# Editing a nanobody against ferredoxin–NAD(+) reductase

The target is ferredoxin–NAD(+) reductase from Crenothrix polyspora.

Target sequence: MLLVGTGTGLAPLVGIIYDALQQNHTGPIHLFHGSRDIDGLYLMNEMRELAVTVDNFYYTPCLSGENTATDLITGRAHDVAFAATPTLKGWRVYLCGHPEMVQQTQKKAYLKGASLSDIYTDAFHVNLPTVNVVSSNAF

Starting nanobody, numbered sequentially rather than by an antibody scheme: EVQLVESGGGLVQTGDSLRLSCAASGSVISNSHLAWFRQAPGKQRELVARVNIRDKPDYADFAKVRFTISRDTAKQTVYLQMSSLRPEDTAVYYCAVLYDRKLYWGQGTQVTVSS

A model of the two together, with the target as the first chain:
Amino acid sequence: MLLVGTGTGLAPLVGIIYDALQQNHTGPIHLFHGSRDIDGLYLMNEMRELAVTVDNFYYTPCLSGENTATDLITGRAHDVAFAATPTLKGWRVYLCGHPEMVQQTQKKAYLKGASLSDIYTDAFHVNLPTVNVVSSNAF
Amino acid sequence: EVQLVESGGGLVQTGDSLRLSCAASGSVISNSHLAWFRQAPGKQRELVARVNIRDKPDYADFAKVRFTISRDTAKQTVYLQMSSLRPEDTAVYYCAVLYDRKLYWGQGTQVTVSS
């Protein structure tokens, strides 16, 4: 499982992670969470504790703005995710956050070998319901 | 509502062995992710050992040879067997259980290893 979230898009992804762990998911679970600044990396301690406690969960917080922390990766979450995962063939992909991130990441995940039926999206709403025009699956 | 109680800590000498126990309320040890952590004075809490749902153990480098994690589902207890103890193993030891979407922690048990 690959999970990429920006800003408050982390919240639905955390639910998916806990559900997978409760249902005895045995494959690797990689969470990339991005924010412009460190204040947007909420639940960071909780995710770090989970990653240390559970042997198949991996957590990578990312800063796309100025980064002075030695334990954080500089970059956008989706760029960091794709650098770490050279192929997505056979992967489930969960994307939640800013619409531009979701669209770009969905396209690149497909080009990296993920099946369209294995890509799940939830882009931020502003004032109206959003229908996913590329993915048939929503979470 | 899950309670974890560590026991078996104490004062021991360098080279001694000690077994820590973590008893759980209810049937939460079966098919759960389990871990032992430790925290020495003035240091951050660190992983000692973990075991996944399929009983595959994983150890910190300092623990790989000397420590063994296990579970007893009949007693709903997780164990840490420690051997060849050293003064640097002095810490409060905590058990942790991932159960039903929540990470539970015990109160800790003190291990002190004298020279």

All structures and outcomes here are computed predictions, and none has been tested by experiment.

1. Q: Is the R101S candidate predicted to bind better than the starting design, the first baseline? A: No, it is a poorer predicted binder. In the binder's CDR3, R101 lies against target Y18 and forms a salt bridge with target D19. With serine, the model cannot place the binder reliably, probably because so short a side chain cannot cover these helix residues.

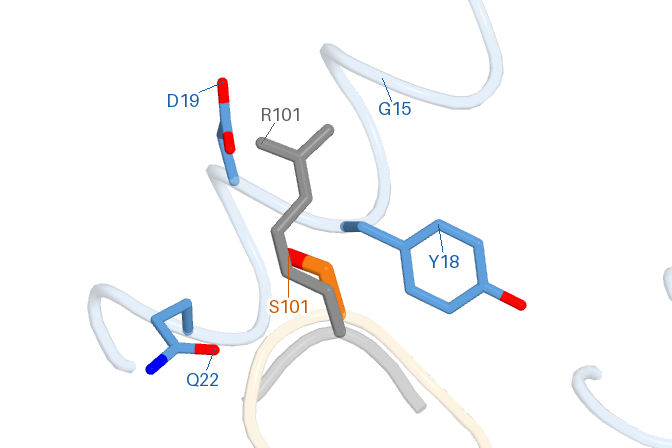
R101S beside target G15, Y18, D19 and Q22, with the old side chain gray, the new one orange and target residues blue. Only one of the repeated predictions is pictured each time, with dashes for its possible hydrogen bonds; a bond that most other predictions lack is treated as absent in the text.

2. Q: In the model, does H33V tighten or loosen the complex? A: It loosens it greatly. The binder's H33, in CDR1, rests against target V54, and the candidate has no dependable binding position. Valine is hydrophobic, but it may be too short to replace the histidine ring.

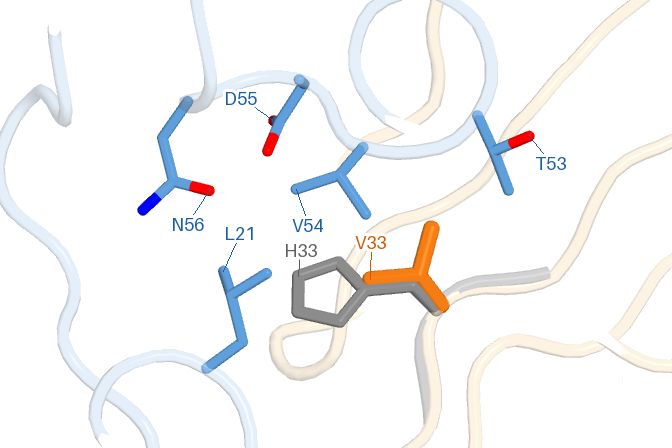
H33V overlaid on the baseline pose, with target L21, T53, V54, D55 and N56.

3. Q: The budget covers only candidates that improve binding. Does R50L/L98R qualify? A: It doesn't; predicted binding falls sharply. R50 in CDR2 hydrogen-bonds to the backbone of target V52 and contacts target D55, while L98 in CDR3 nestles against target Y18, L21 and L50. No convincing complex emerges after the edits. Leucine's side chain cannot make that hydrogen bond, and arginine brings charge to a hydrophobic patch, so either edit could be responsible.

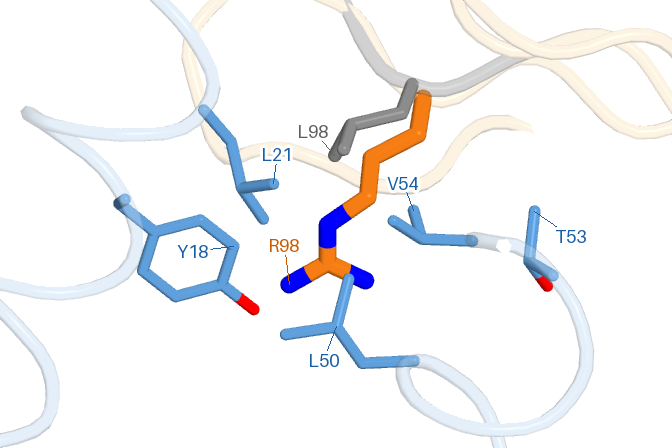
L98R overlaid on the baseline pose, with target Y18, L21, L50, T53 and V54.

4. Q: Is the R50K version a better binder than the baseline? A: No, it is predicted to be far poorer, and its placement is uncertain. Lysine keeps the positive charge, so charge alone seems insufficient. Arginine's reach and flat guanidinium group may be what suits the backbone of target V52 and nearby target D55.

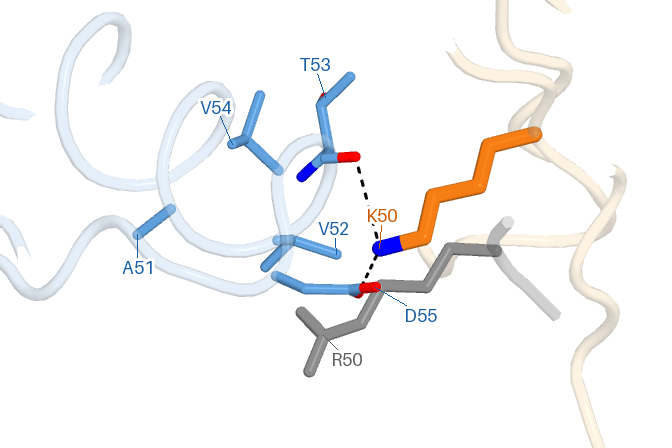
R50K with target A51, V52, T53, V54 and D55.

5. Q: Does D100G/R101Y tighten or loosen the modelled complex? A: It tightens it, and both edits enter the baseline. In CDR3, Y101 keeps the contact with target Y18 and trades the salt bridge for packing and hydrogen bonds with target D19 and Q22. The binder's D100 only grazes target Q22, and G100 likewise grazes target Y18 and Q22. The binder's L103 also gains a contact with target L50. Tyrosine's broader fit along the helix is a plausible cause, though neither edit is tested alone.

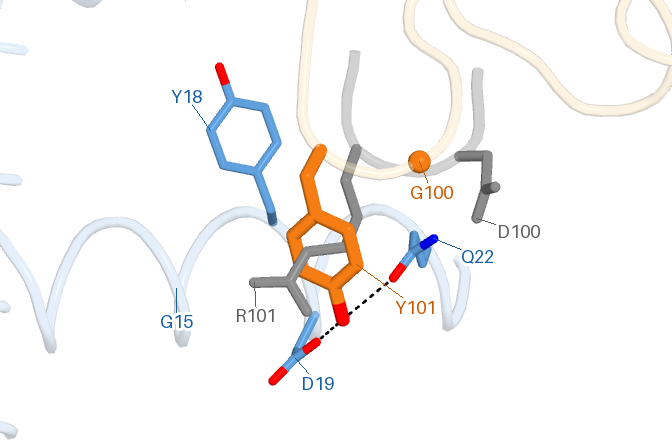
D100G/R101Y with target G15, Y18, D19 and Q22.

6. Q: If only gains in binding earn funding, does R50H/L103E qualify? A: It doesn't; predicted binding drops steeply, and the binder finds no clear position. Histidine probably cannot reach the backbone of target V52 as R50 does. L103 in CDR3 sits against target E49, L50 and T53, where a glutamate would face a like charge. The two effects cannot be separated.

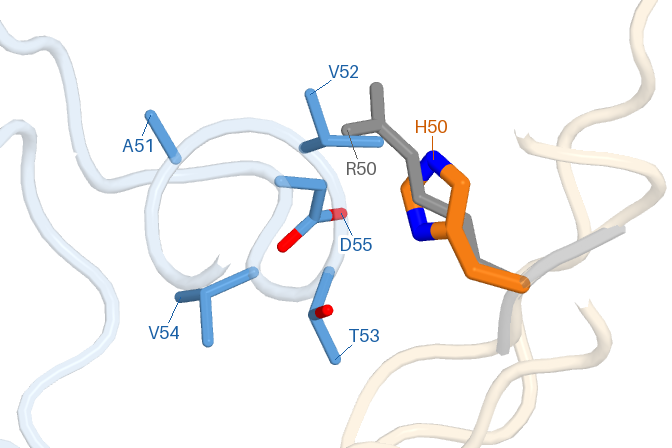
R50H overlaid on the baseline pose, with target A51 through D55.

7. Q: Does Y101F make a better binder than the baseline? A: No, the prediction is far poorer, with no trustworthy pose. Phenylalanine keeps the ring and lacks only the hydroxyl. This suggests that Y101's hydrogen bonding to target D19 and Q22 matters, and that packing against target Y18 is not enough.

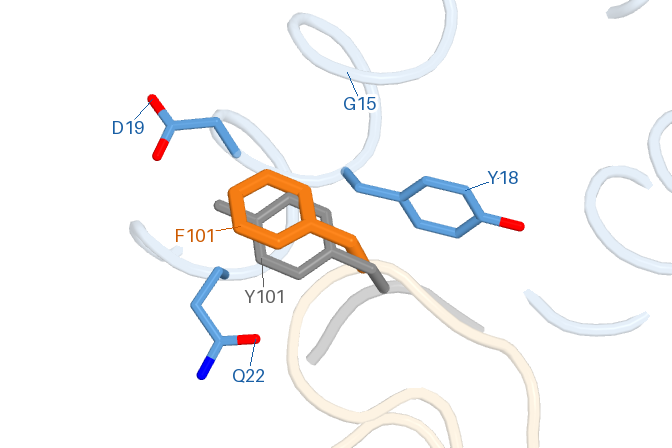
Y101F with target G15, Y18, D19 and Q22.

8. Q: In the model, is the complex tighter or looser with R54M/G100D? A: It is looser. R54 in CDR2 leans on target T26, whereas methionine makes no lasting target contact. The binder's restored D100 just brushes target Q22. The cost could come from the lost loop contact, from losing glycine's flexibility in CDR3, or from both.

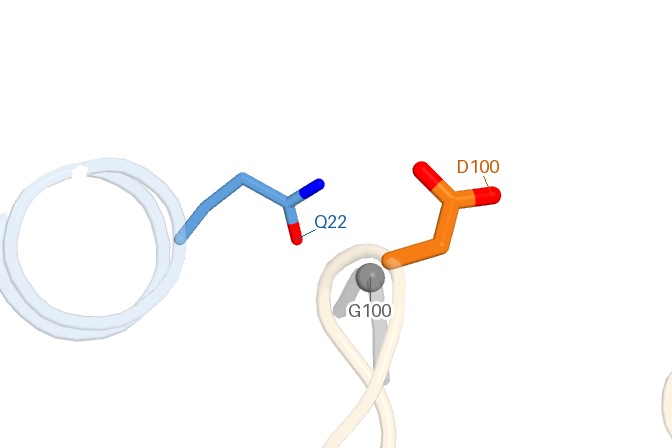
G100D with target Q22.

9. Q: Does L98Y/Y101S earn a place on a budget reserved for improvements? A: It doesn't; computed binding is much weaker, and the arrangement is unresolved. Tyrosine may crowd the patch that L98 occupies at target Y18, L21 and L50. Serine gives up Y101's ring and probably cannot reach target D19 and Q22 in the same way.

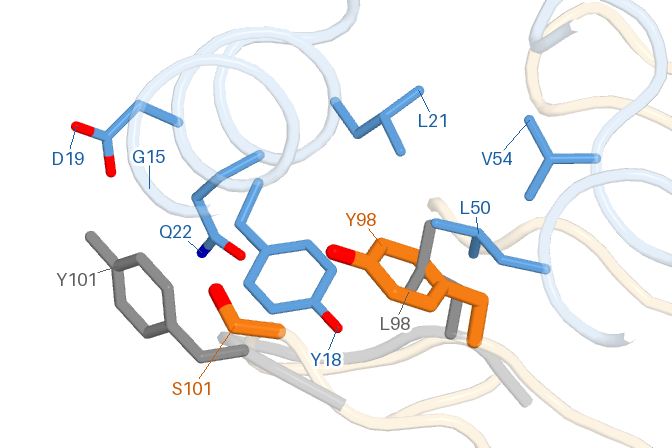
L98Y/Y101S with target G15, Y18, D19, L21, Q22, L50 and V54.

10. Q: Is the N52K/R54N candidate a better binder than the baseline? A: No, it is predicted to be much poorer. In CDR2, N52 both touches and hydrogen-bonds to target D55, and R54 meets target T26. The candidate cannot be placed with confidence. Lysine could in principle pair with aspartate, but may be too long here, while asparagine at 54 may fall short of the target loop.

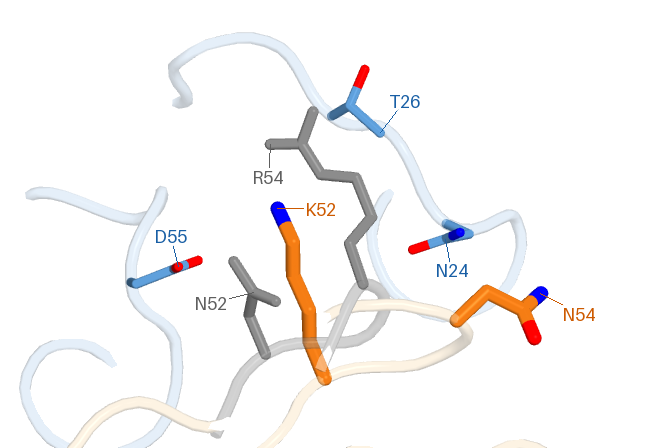
N52K/R54N with target N24, T26 and D55.

11. Q: Does R54T/K102M tighten or loosen the predicted complex? A: It loosens it severely, leaving no reliable pose. Threonine may lose R54's contact with target T26. K102 in CDR3 only skims target Y18, so its contacts say little about any part it plays in so large a loss.

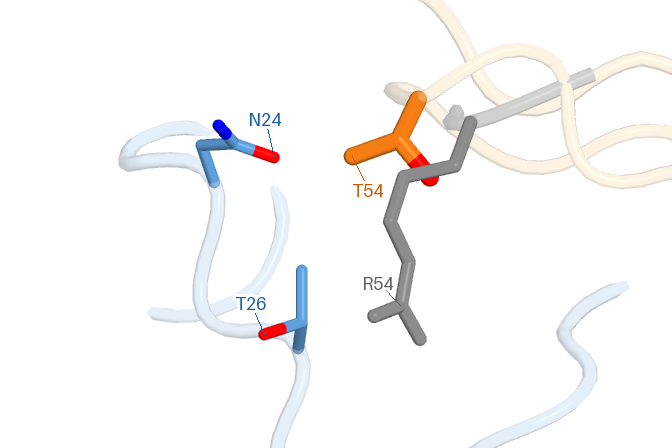
R54T with target N24 and T26.

12. Q: With money only for stronger binders, does N52Y qualify? A: It doesn't; expected binding goes far down, and the model settles on no clear complex. This edit isolates binder position 52. A bulky ring probably cannot reproduce asparagine's close fit and hydrogen bond with target D55.

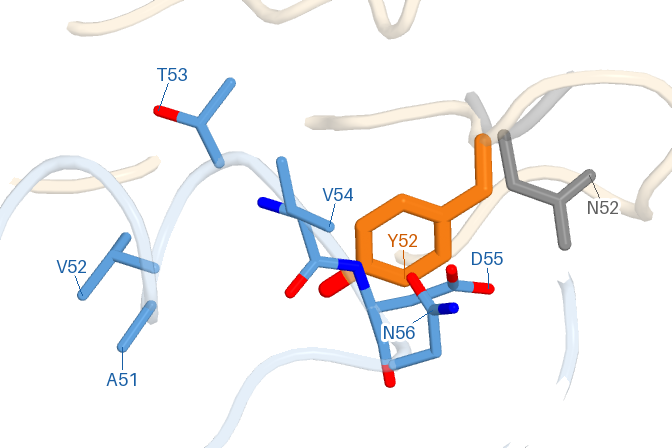
N52Y overlaid on the baseline pose, with target A51 through N56.

13. Q: Is the I53H/K56T version a better binder than the baseline? A: Yes, it is the better predicted binder, and both CDR2 edits carry forward. H53 rests against target N24 just as I53 does, and binder position 56 has no stable target contact before or after. Histidine may suit a polar neighbor better, but the contacts do not explain the gain or credit either edit.

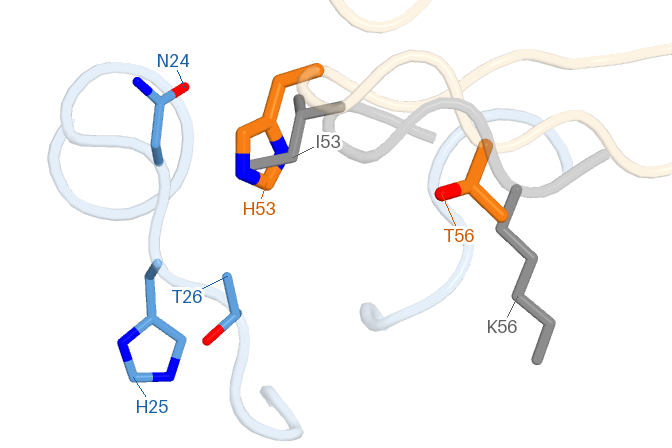
I53H/K56T with target N24, H25 and T26.

14. Q: In the model, does R54N/K102Y tighten or loosen the complex? A: It loosens it greatly. In this baseline the binder's R54 only brushes target T26, and asparagine loses even that. Binder position 102 grazes target Y18 with either side chain. Such small contact changes do not account for the size of the drop.

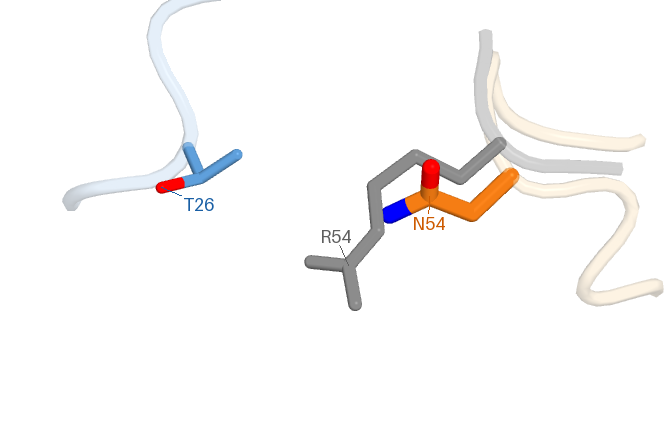
R54N with target T26.

15. Q: Does L98V qualify for a budget limited to improved binders? A: It qualifies; predicted binding goes up, and the edit joins the baseline. V98 keeps the contacts with target Y18 and L50 but gives up target L21. The compact hydrophobic side chain may let CDR3 sit more comfortably, although the contacts alone do not show why it helps.

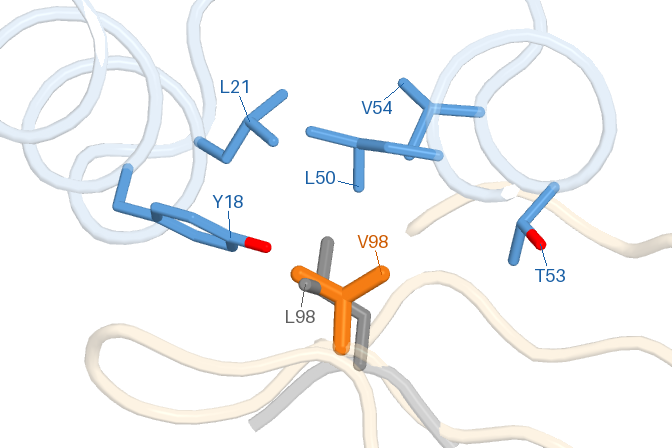
L98V with target Y18, L21, L50, T53 and V54.

16. Q: Does V98Y/K102V give a better binder than the baseline? A: No, it is predicted to be far poorer, with no well-defined pose. Tyrosine may be too large for V98's place against target Y18 and L50, as candidate 9 also suggests. Both candidates carry a second edit, however, here at the binder's K102, which lightly touches target Y18.

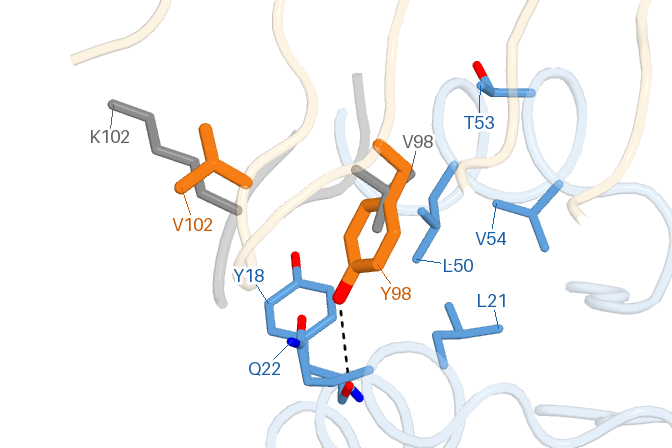
V98Y/K102V with target Y18, L21, Q22, L50, T53 and V54.

The best design overall carries I53H/K56T/L98V/D100G/R101Y. It is predicted to bind far better than the start, and its interface is modelled with confidence.

Final sequence: EVQLVESGGGLVQTGDSLRLSCAASGSVISNSHLAWFRQAPGKQRELVARVNHRDTPDYADFAKVRFTISRDTAKQTVYLQMSSLRPEDTAVYYCAVVYGYKLYWGQGTQVTVSS

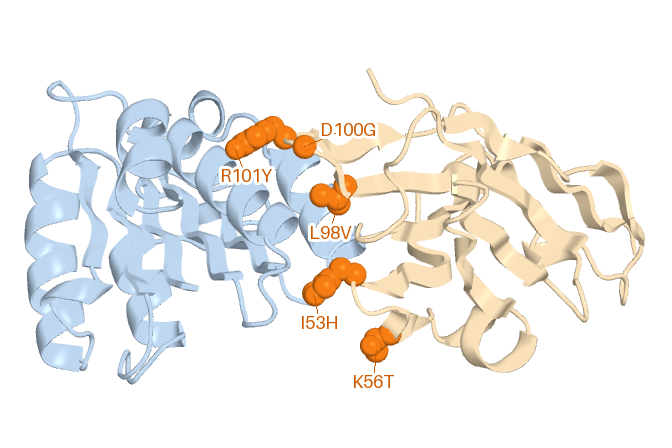
The whole final complex, with the target pale blue, the binder pale orange and side chains that differ from the start as orange spheres.

Against the target's helices, the predictions favor a compact hydrophobic residue at binder position 98 and tyrosine at 101. In the final complex, Y101 lies against target G15, Y18 and D19 and hydrogen-bonds to that aspartate, while the binder's L103 covers target E49 and T53. Toward the target's loops, they favor keeping the binder's H33 ring against target V54, R50 for the backbone of target V52, and the small polar N52 for target D55. The binder's H53, R54, T56, G100, K102 and L103 are also worth keeping, though they are tested only in paired edits.

Unedited binder residues complete the modelled interface: A35 meets target T53, F37 and L47 meet target V52, and target E49 receives a salt bridge from R45 and packing from W105.

The predictions argue against removing the binder's hydroxyl at 101, shrinking 33, enlarging 52 or replacing R50, even with lysine. More tentatively, they disfavor bulk or charge at 98 and an acidic side chain at 103.